# Designing a minibinder against a Strongyloidea Miro domain-containing protein

This site poses a mixed chemical problem. Exposed hydrophobic side chains lie among charged ones, so a binder must cover greasy surface while accommodating polar groups that would otherwise face water.

The target is a Miro domain-containing protein from Strongyloidea: MQGIVGTTSSGKTSLVHRYLTGTFTAEESPEGGRFKKEVFIDGLSHLLLIRDEGSATPDVQFSLWVDAVIFVYSVDNQESFERVRHFYSHMNKFRNVADMPVLLVGTKDTLSEKNPRVISEEEGKQMANHLKRCAYYETCATYGLNVERVFKDGTCFKDYLLL

The starting design is a 79-residue minibinder: QSFQKYYFKFGEVIMRIVIVIMDDGKLYIVTPKNDFEPKLFEFDDPKGPVTFILDDDKGILRGIYDPKTNTLTVTYKPN

Folding the sequences together gives this model.
């Protein structure tokens, strides 16, 4: 199961919606959601489970159960970026998060003259390096930039096959 | 702290159980309930075997974990 973690202003709702439907929504989901998608990796069919915690901080149950975590922030929102460290630290209370696949995603959906970029790509990469075993992507849900790559990147399917 | 994943096969059904013992002796056991929602069981520094039961519309999952021997026994009786 992939966990999606970020503030309500991170763009995580738009990211998940774009991946599932191929369309954009600006709506936020404070409750989050639970989603299944069939994906093909190397010609093999897989069932990807996605859990978006909405506005909630990851609890002990979520932290222990997920196979991979995608931390999401908006490149125009400093608070969403700083909250990534808080979410990571909170999960580390219950398990060593460095022992599982982690992705960091900077969303660009809301960039405009009124909402300029405040987190540089280099700052995003430095955060990912600090989180260990962490790939970094920047996404745009309005036209699908890197959206599929985020959800397919990471080898958490092998953990499902180790039965 | 310890973090352990166990996989049990009951016919075509595969169940994951997670067991964590914290440095302060707190024991967490996490069992499947549905595809997304596991069930959490908490035990405050148990000195012997603990039992956990998940009884739902799909069946009855019963387990016994002994932290002293690090042994887990699980039975599943589907509906």
């Amino acid at each position: 199961m992939q966990g999606i973690v970020g503030t309500t202003s991170s763009g995580k709702t738009s990211l998940v919606h774009r991946y599932l439907t191929g369309t954009f929504t600006a709506e936020e989901s404070p409750e989050g959601g639970r989603f299944k998608k069939e994906v093909f990796i190397d010609g093999l069919s897989h069932l990807l489970l996605i859990r978006d915690e909405g506005s909630a901080t990851p609890d002990v149950q979520f932290s222990l159960w997920v196979d991979a975590v995608i931390f999401v922030y908006s490149v125009d929102n400093q608070e969403s970026f700083e909250r990534v460290r808080h979410f990571y630290s909170h999960m580390n209370k219950f398990r060593n998060v460095a022992d599982m696949p982690v992705l960091l995603v900077g969303t660009k959906d809301t960039l405009s003259e009124k909402n300029p970029r405040v987190i540089s790509e280099e700052e995003g990469k430095q955060m990912a390096n600090h989180l260990k075993r962490c790939a970094y992507y920047e996404t745009c849900a309005t036209y699908g930039l890197n959206v599929e790559r985020v959800f397919k990147d990471g080898t958490c399917f092998k953990d499902y096959l180790l039965l | 702290q310890s973090f352990q994943k166990y996989y049990f096969k009951f016919g075509e059904v595969i169940m994951r159980i997670v067991i964590v013992i914290m440095d302060d002796g707190k024991l967490y056991i996490v069992t499947p309930k549905n595809d997304f929602e596991p069930k959490l069981f908490e035990f405050d520094d148990p000195k012997g075997p603990v039992t956990f039961i998940l009884d739902d519309d799909k069946g009855i999952l019963r387990g016994i974990y002994d932290p002293k021997t690090n042994t887990l026994t699980v039975t599943y009786k589907p509906n």

All structures and outcomes here are computed rather than measured. Each mutant is built from, and compared with, the working design, meaning the best so far. Mutations are always in the binder.

## Phe3 to Thr

Phe3, on the first strand, rests against target Leu64 and Arg95. Should we worry about replacing it with Thr?

Prediction: Yes, binding is far worse. The mutant has no reliable modelled position on the target. Small, polar Thr probably cannot cover the surface that the ring does.

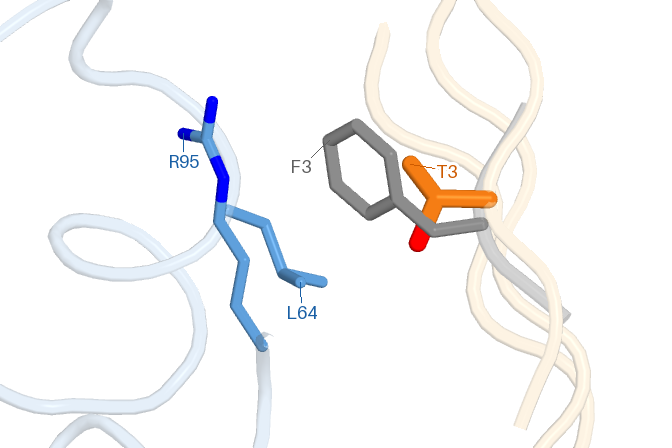
Phe3 to Thr beside target Leu64 and Arg95, with the old side chain gray, the new one orange and target residues blue. Only one of the repeated predictions is pictured each time, with dashes for its possible hydrogen bonds; the text counts only contacts that most of the models share.

## Phe3 to Ile and Val18 to Asn

Phe3 touches target Leu64 and Arg95, while Val18, on the second strand, touches target Trp65. Does binding survive both mutations intact?

Prediction: No, it weakens. Ile3 keeps Arg95 but misses Leu64, and Asn18 trades the Trp65 contact for a hydrogen bond to the Leu64 backbone. Lost hydrophobic packing may outweigh the new contacts, though neither mutation can be blamed alone.

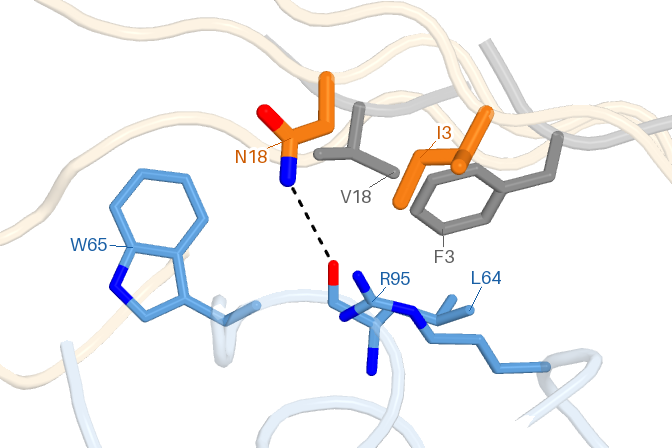
Phe3 to Ile and Val18 to Asn, with target Leu64, Trp65 and Arg95.

## Arg16 to Tyr and Val18 to Ile

Both second-strand residues lie against target Trp65. Arg16 also hydrogen-bonds to its backbone and forms a salt bridge with target Asp67. What does this pair do to affinity?

Prediction: It reduces it. Both new side chains touch Trp65, but the hydrogen bond and salt bridge disappear. That loss is a plausible cause, although Ile18 may contribute.

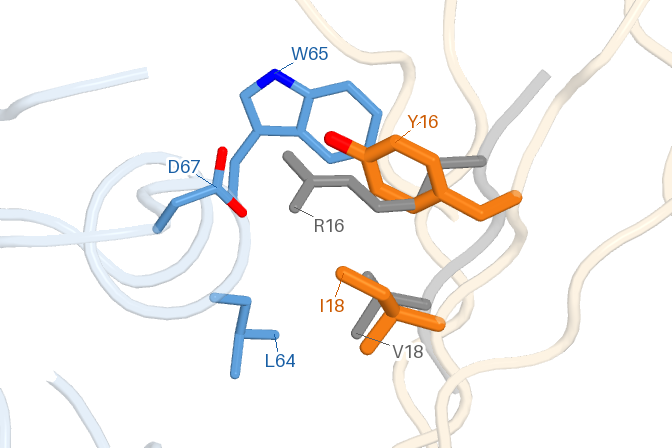
Arg16 to Tyr and Val18 to Ile, with target Leu64, Trp65 and Asp67.

## Arg16 to Lys

Here Arg16, the partner of target Trp65 and Asp67, changes alone. Is Lys a help, a hindrance or neither?

Prediction: A help, and this mutant becomes the working design. Lys16 preserves the packing, hydrogen bond and salt bridge. Elsewhere, binder Lys5 no longer sits near the like charge of target Arg95, while binder Gln1 loses a hydrogen bond to target Phe94. Reduced repulsion may help, but the contacts do not settle why Lys does better.

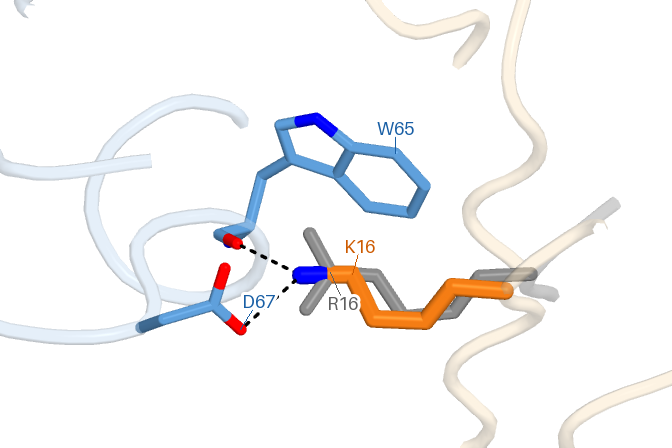
Arg16 to Lys, with target Trp65 and Asp67.

## Phe36 to Gly

Binder Phe36, in a loop, nestles against target Arg34, Phe35, Lys36 and Leu49, and its backbone hydrogen-bonds to target Arg51. Does Gly tighten or loosen the complex?

Prediction: It loosens it greatly, leaving no dependable binding arrangement. Removing the side chain presumably empties this patch and makes the loop floppier.

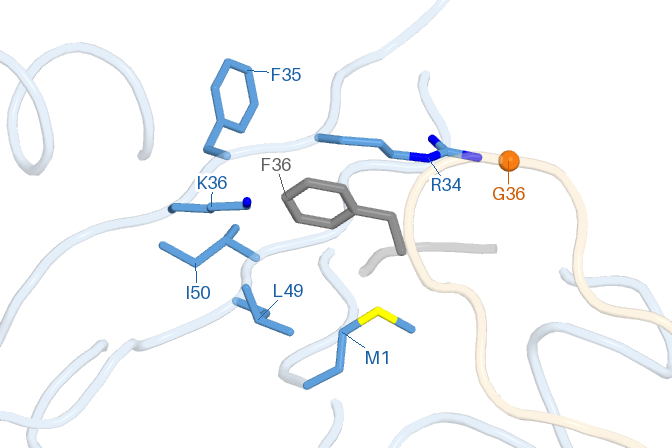
Phe36 to Gly, laid onto the earlier design's pose, with target Arg34, Phe35, Lys36 and Leu49.

## Phe36 to Arg

The same ring, lying on target Arg34, Phe35, Lys36 and Leu49, now gives way to Arg. Is that cause for concern?

Prediction: Yes, binding worsens sharply, and the mutant cannot be placed with confidence. Arg has length to offer, but probably brings an unwelcome positive charge among the target's Arg34, Lys36 and Arg51.

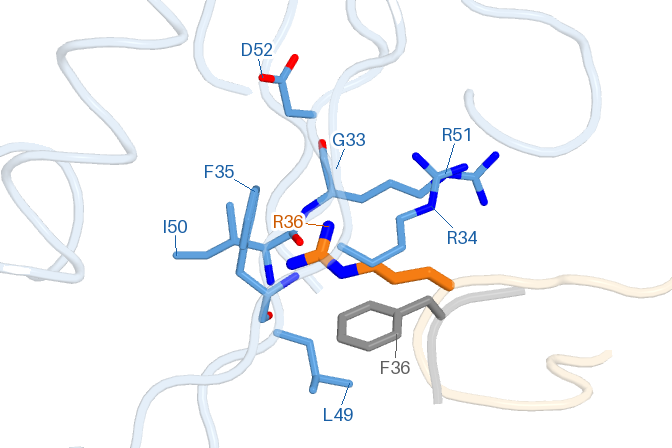
Phe36 to Arg, laid onto the earlier design's pose, with target Arg34, Phe35, Leu49 and Arg51.

## Glu37 to Asn

Glu37, on the fourth strand, forms salt bridges with target Arg34 and Arg51. Does binding come through intact with Asn?

Prediction: No, it weakens. Asn37 only grazes the two arginines, probably because a neutral amide cannot replace the attraction of a carboxylate.

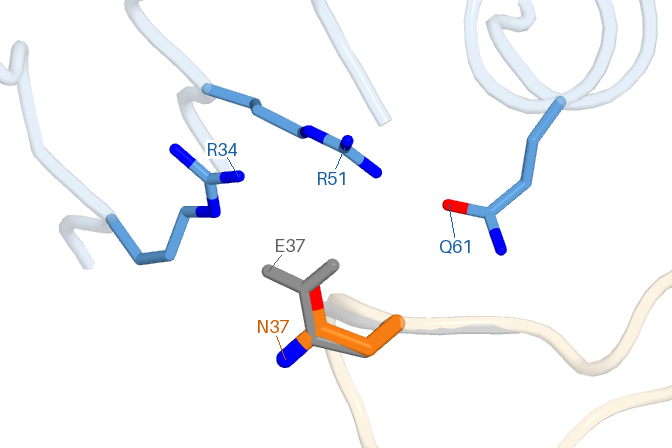
Glu37 to Asn, with target Arg34, Arg51 and Gln61.

## Thr31 to Ser

Thr31, on the third strand, just brushes target Trp65. How does Ser affect affinity?

Prediction: It lowers it. Ser31 makes equally faint contact, so the interface does not explain the result. Thr generally favors strands more than Ser does, which might matter here.

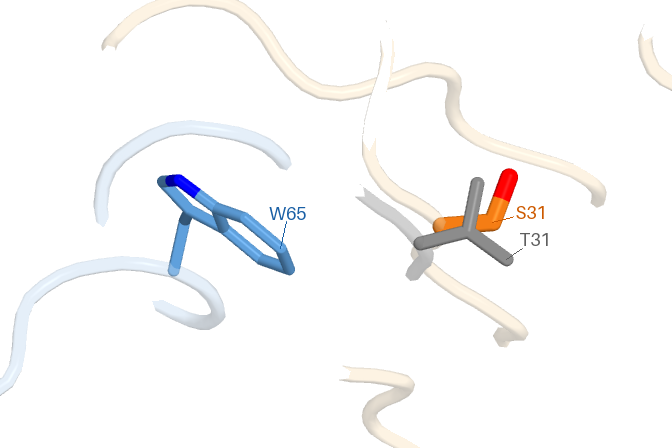
Thr31 to Ser, with target Trp65.

## Lys16 to Glu and Val18 to Ile

Both residues touch target Trp65, and Lys16 also bonds to its backbone and pairs with target Asp67. Do these mutations help, hinder or do neither?

Prediction: They hinder severely, and no trustworthy complex emerges. Glu16 would face Asp67 with a like charge. Ile18 also appears in the milder loss with Tyr16, which points toward charge reversal, although neither mutation is tested alone.

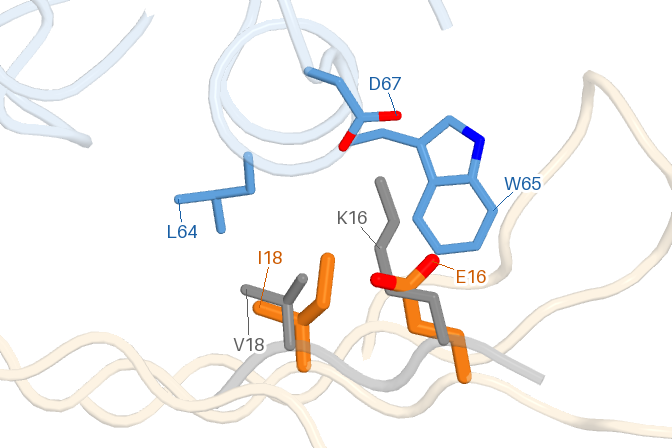
Lys16 to Glu and Val18 to Ile, with target Leu64, Trp65 and Asp67.

## Pro38 to Asn

Pro38, on the fourth strand, presses against target Gln61 and Trp65, and its backbone hydrogen-bonds to Gln61. Is the complex tighter or looser with Asn?

Prediction: Much looser, with the binder's position left uncertain. Proline's ring probably supplies both a nonpolar surface and a backbone constraint that Asn lacks.

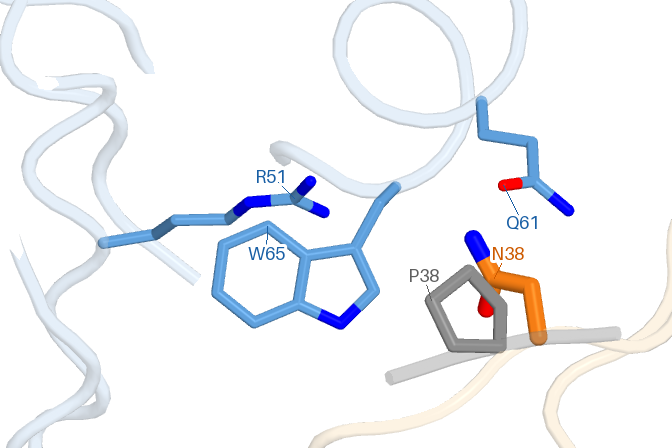
Pro38 to Asn, with target Arg51, Gln61 and Trp65.

## Gln1 to Tyr and Phe36 to Tyr

Gln1, at the binder's tip, skims target residues Lys93 to Asn96. Phe36 covers target Arg34, Phe35, Lys36 and Leu49. Should two tyrosines worry us?

Prediction: Yes, binding worsens. Tyr1 hydrogen-bonds to the backbone of target Phe94, but Tyr36 loses the Leu49 contact and the backbone bond to target Arg51. Binder Lys5 also returns near target Arg95. The added hydroxyl may suit the Leu49 patch poorly, but the two effects cannot be separated.

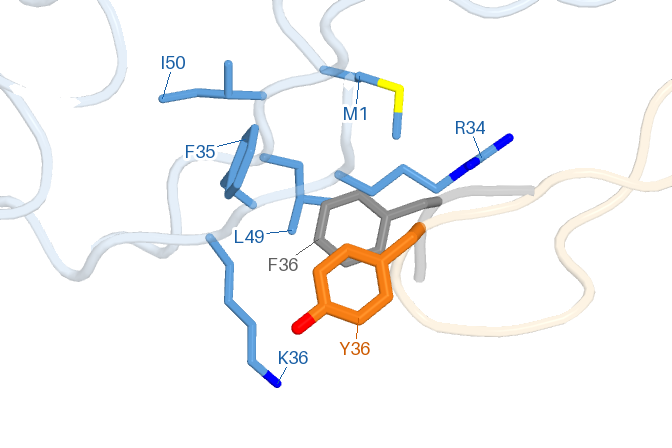
Phe36 to Tyr, with target Arg34, Phe35, Lys36 and Leu49.

## Met22 to Ile

Met22, on the second strand, leans on target Phe94. Does binding survive Ile intact?

Prediction: No, it weakens greatly. Ile22 scarcely reaches target Lys93 or Phe94. Both side chains are hydrophobic, so the length and flexibility of Met are probably what count.

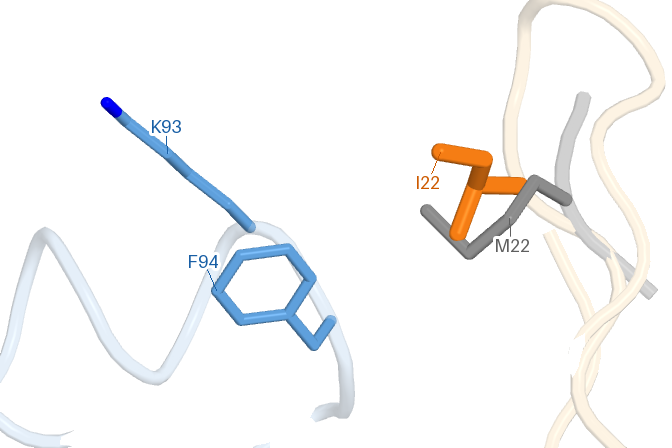
Met22 to Ile, with target Lys93 and Phe94.

## Val20 to Gln and Phe36 to Met

Val20, on the second strand, touches target Leu64, while Phe36 lies on target Arg34, Phe35, Lys36 and Leu49. What do these mutations do to affinity?

Prediction: They raise it, and both enter the working design. Gln20 keeps Leu64 and adds a hydrogen bond to the backbone of target Phe94. Met36 retains all four packing partners, and binder Leu40 now meets target Gln61. Target Arg51 loses its bonds to binder positions 36 and 37. The extra reach of Gln and the pliable, nonpolar Met may both help, but neither earns the credit alone.

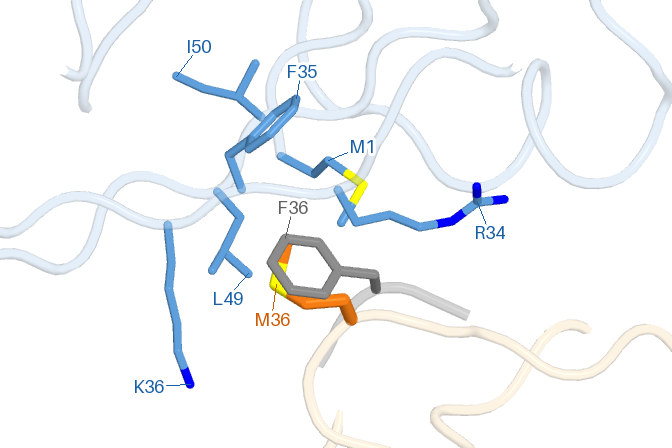
Phe36 to Met, with target Arg34, Phe35, Lys36 and Leu49.

## Glu37 to Asp

Glu37 now lies against target Arg34 and forms a salt bridge with it. What is the verdict on Asp: help, hindrance or neither?

Prediction: Neither, really, so Glu stays. Asp37 keeps both interactions. Together with the Asn mutant, this suggests that charge matters more than length here.

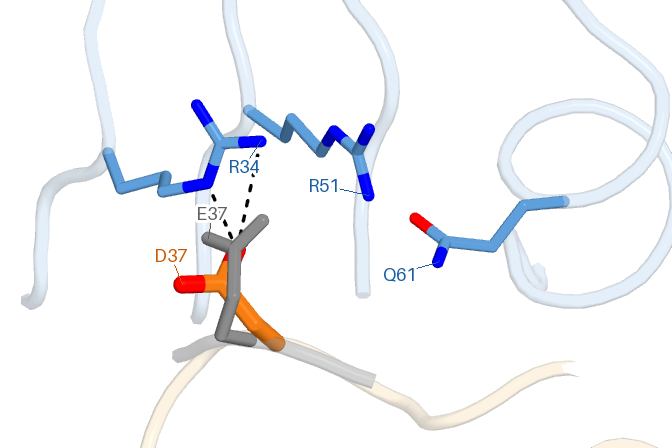
Glu37 to Asp, with target Arg34, Arg51 and Gln61.

## Ile64 to Thr

Binder Ile64, on the sixth strand, has no lasting contact with the target. Does Thr tighten or loosen the complex?

Prediction: Neither appreciably, and Ile stays. Thr64 also lies clear of the target, which probably explains the indifference. Binder Tyr7 picks up a contact with target Leu163, without evident benefit.

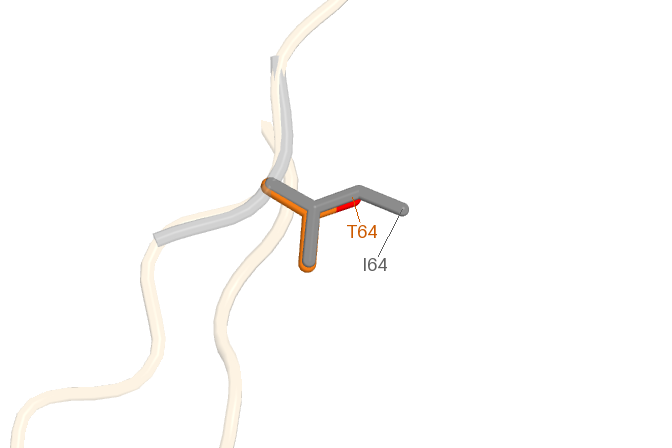
Ile64 to Thr, with no target residue close enough to draw.

## Leu54 to Arg

Leu54, on the fifth strand, makes no consistent target contact. Should introducing Arg concern us?

Prediction: No, binding seems about the same, and Leu stays. Arg54 finds no regular partner on the target, so its charge presumably has little influence there.

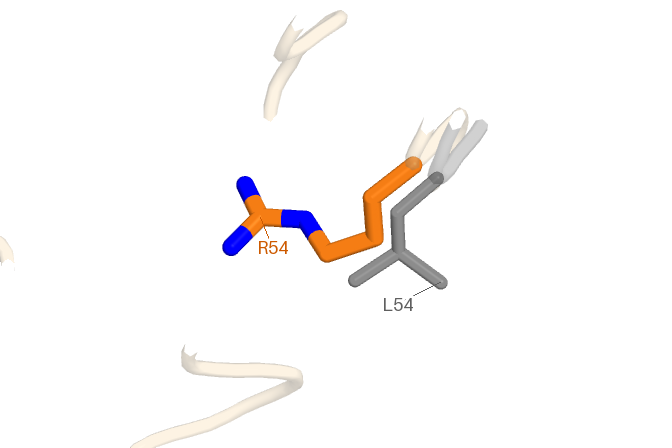
Leu54 to Arg, with no target residue close enough to draw.

## The resulting design

The best design carries Arg16 to Lys, Val20 to Gln and Phe36 to Met. It is predicted to bind far better than the starting design, with a confidently modelled interface.

Its sequence is: QSFQKYYFKFGEVIMKIVIQIMDDGKLYIVTPKNDMEPKLFEFDDPKGPVTFILDDDKGILRGIYDPKTNTLTVTYKPN

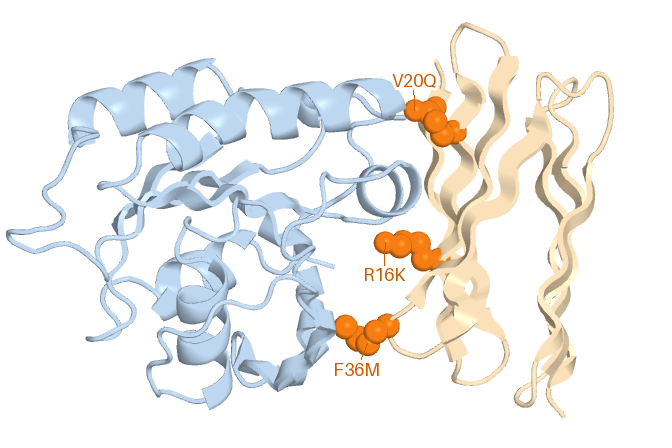
The whole final complex, with the target pale blue, the binder pale orange and side chains that differ from the start as orange spheres.

## What this target wants

The predictions favor nonpolar cover over the target's helical residues Val60, Leu64, Trp65 and Phe94. Binder Phe3, Val18, Met22, Tyr28, Val30, Pro32 and Pro38 provide it. Of these, single mutations support a large ring at 3, a long, flexible side chain at 22 and proline at 38.

They also favor complementary charges: a positive residue at binder position 16, preferably Lys, facing target Asp67, and Glu or Asp at 37, facing target Arg34. Binder position 36 suits an uncharged, hydrophobic side chain that reaches target Leu49. The best combination pairs Met there with Gln20, which reaches the backbone of target Phe94.

The predictions argue against Thr at 3, Ile at 22, Gly or Arg at 36, Asn at 37 or 38, and probably a negative charge at 16. Binder positions 54 and 64 tolerate the mutations tried, but Thr31 is best kept despite its faint contact.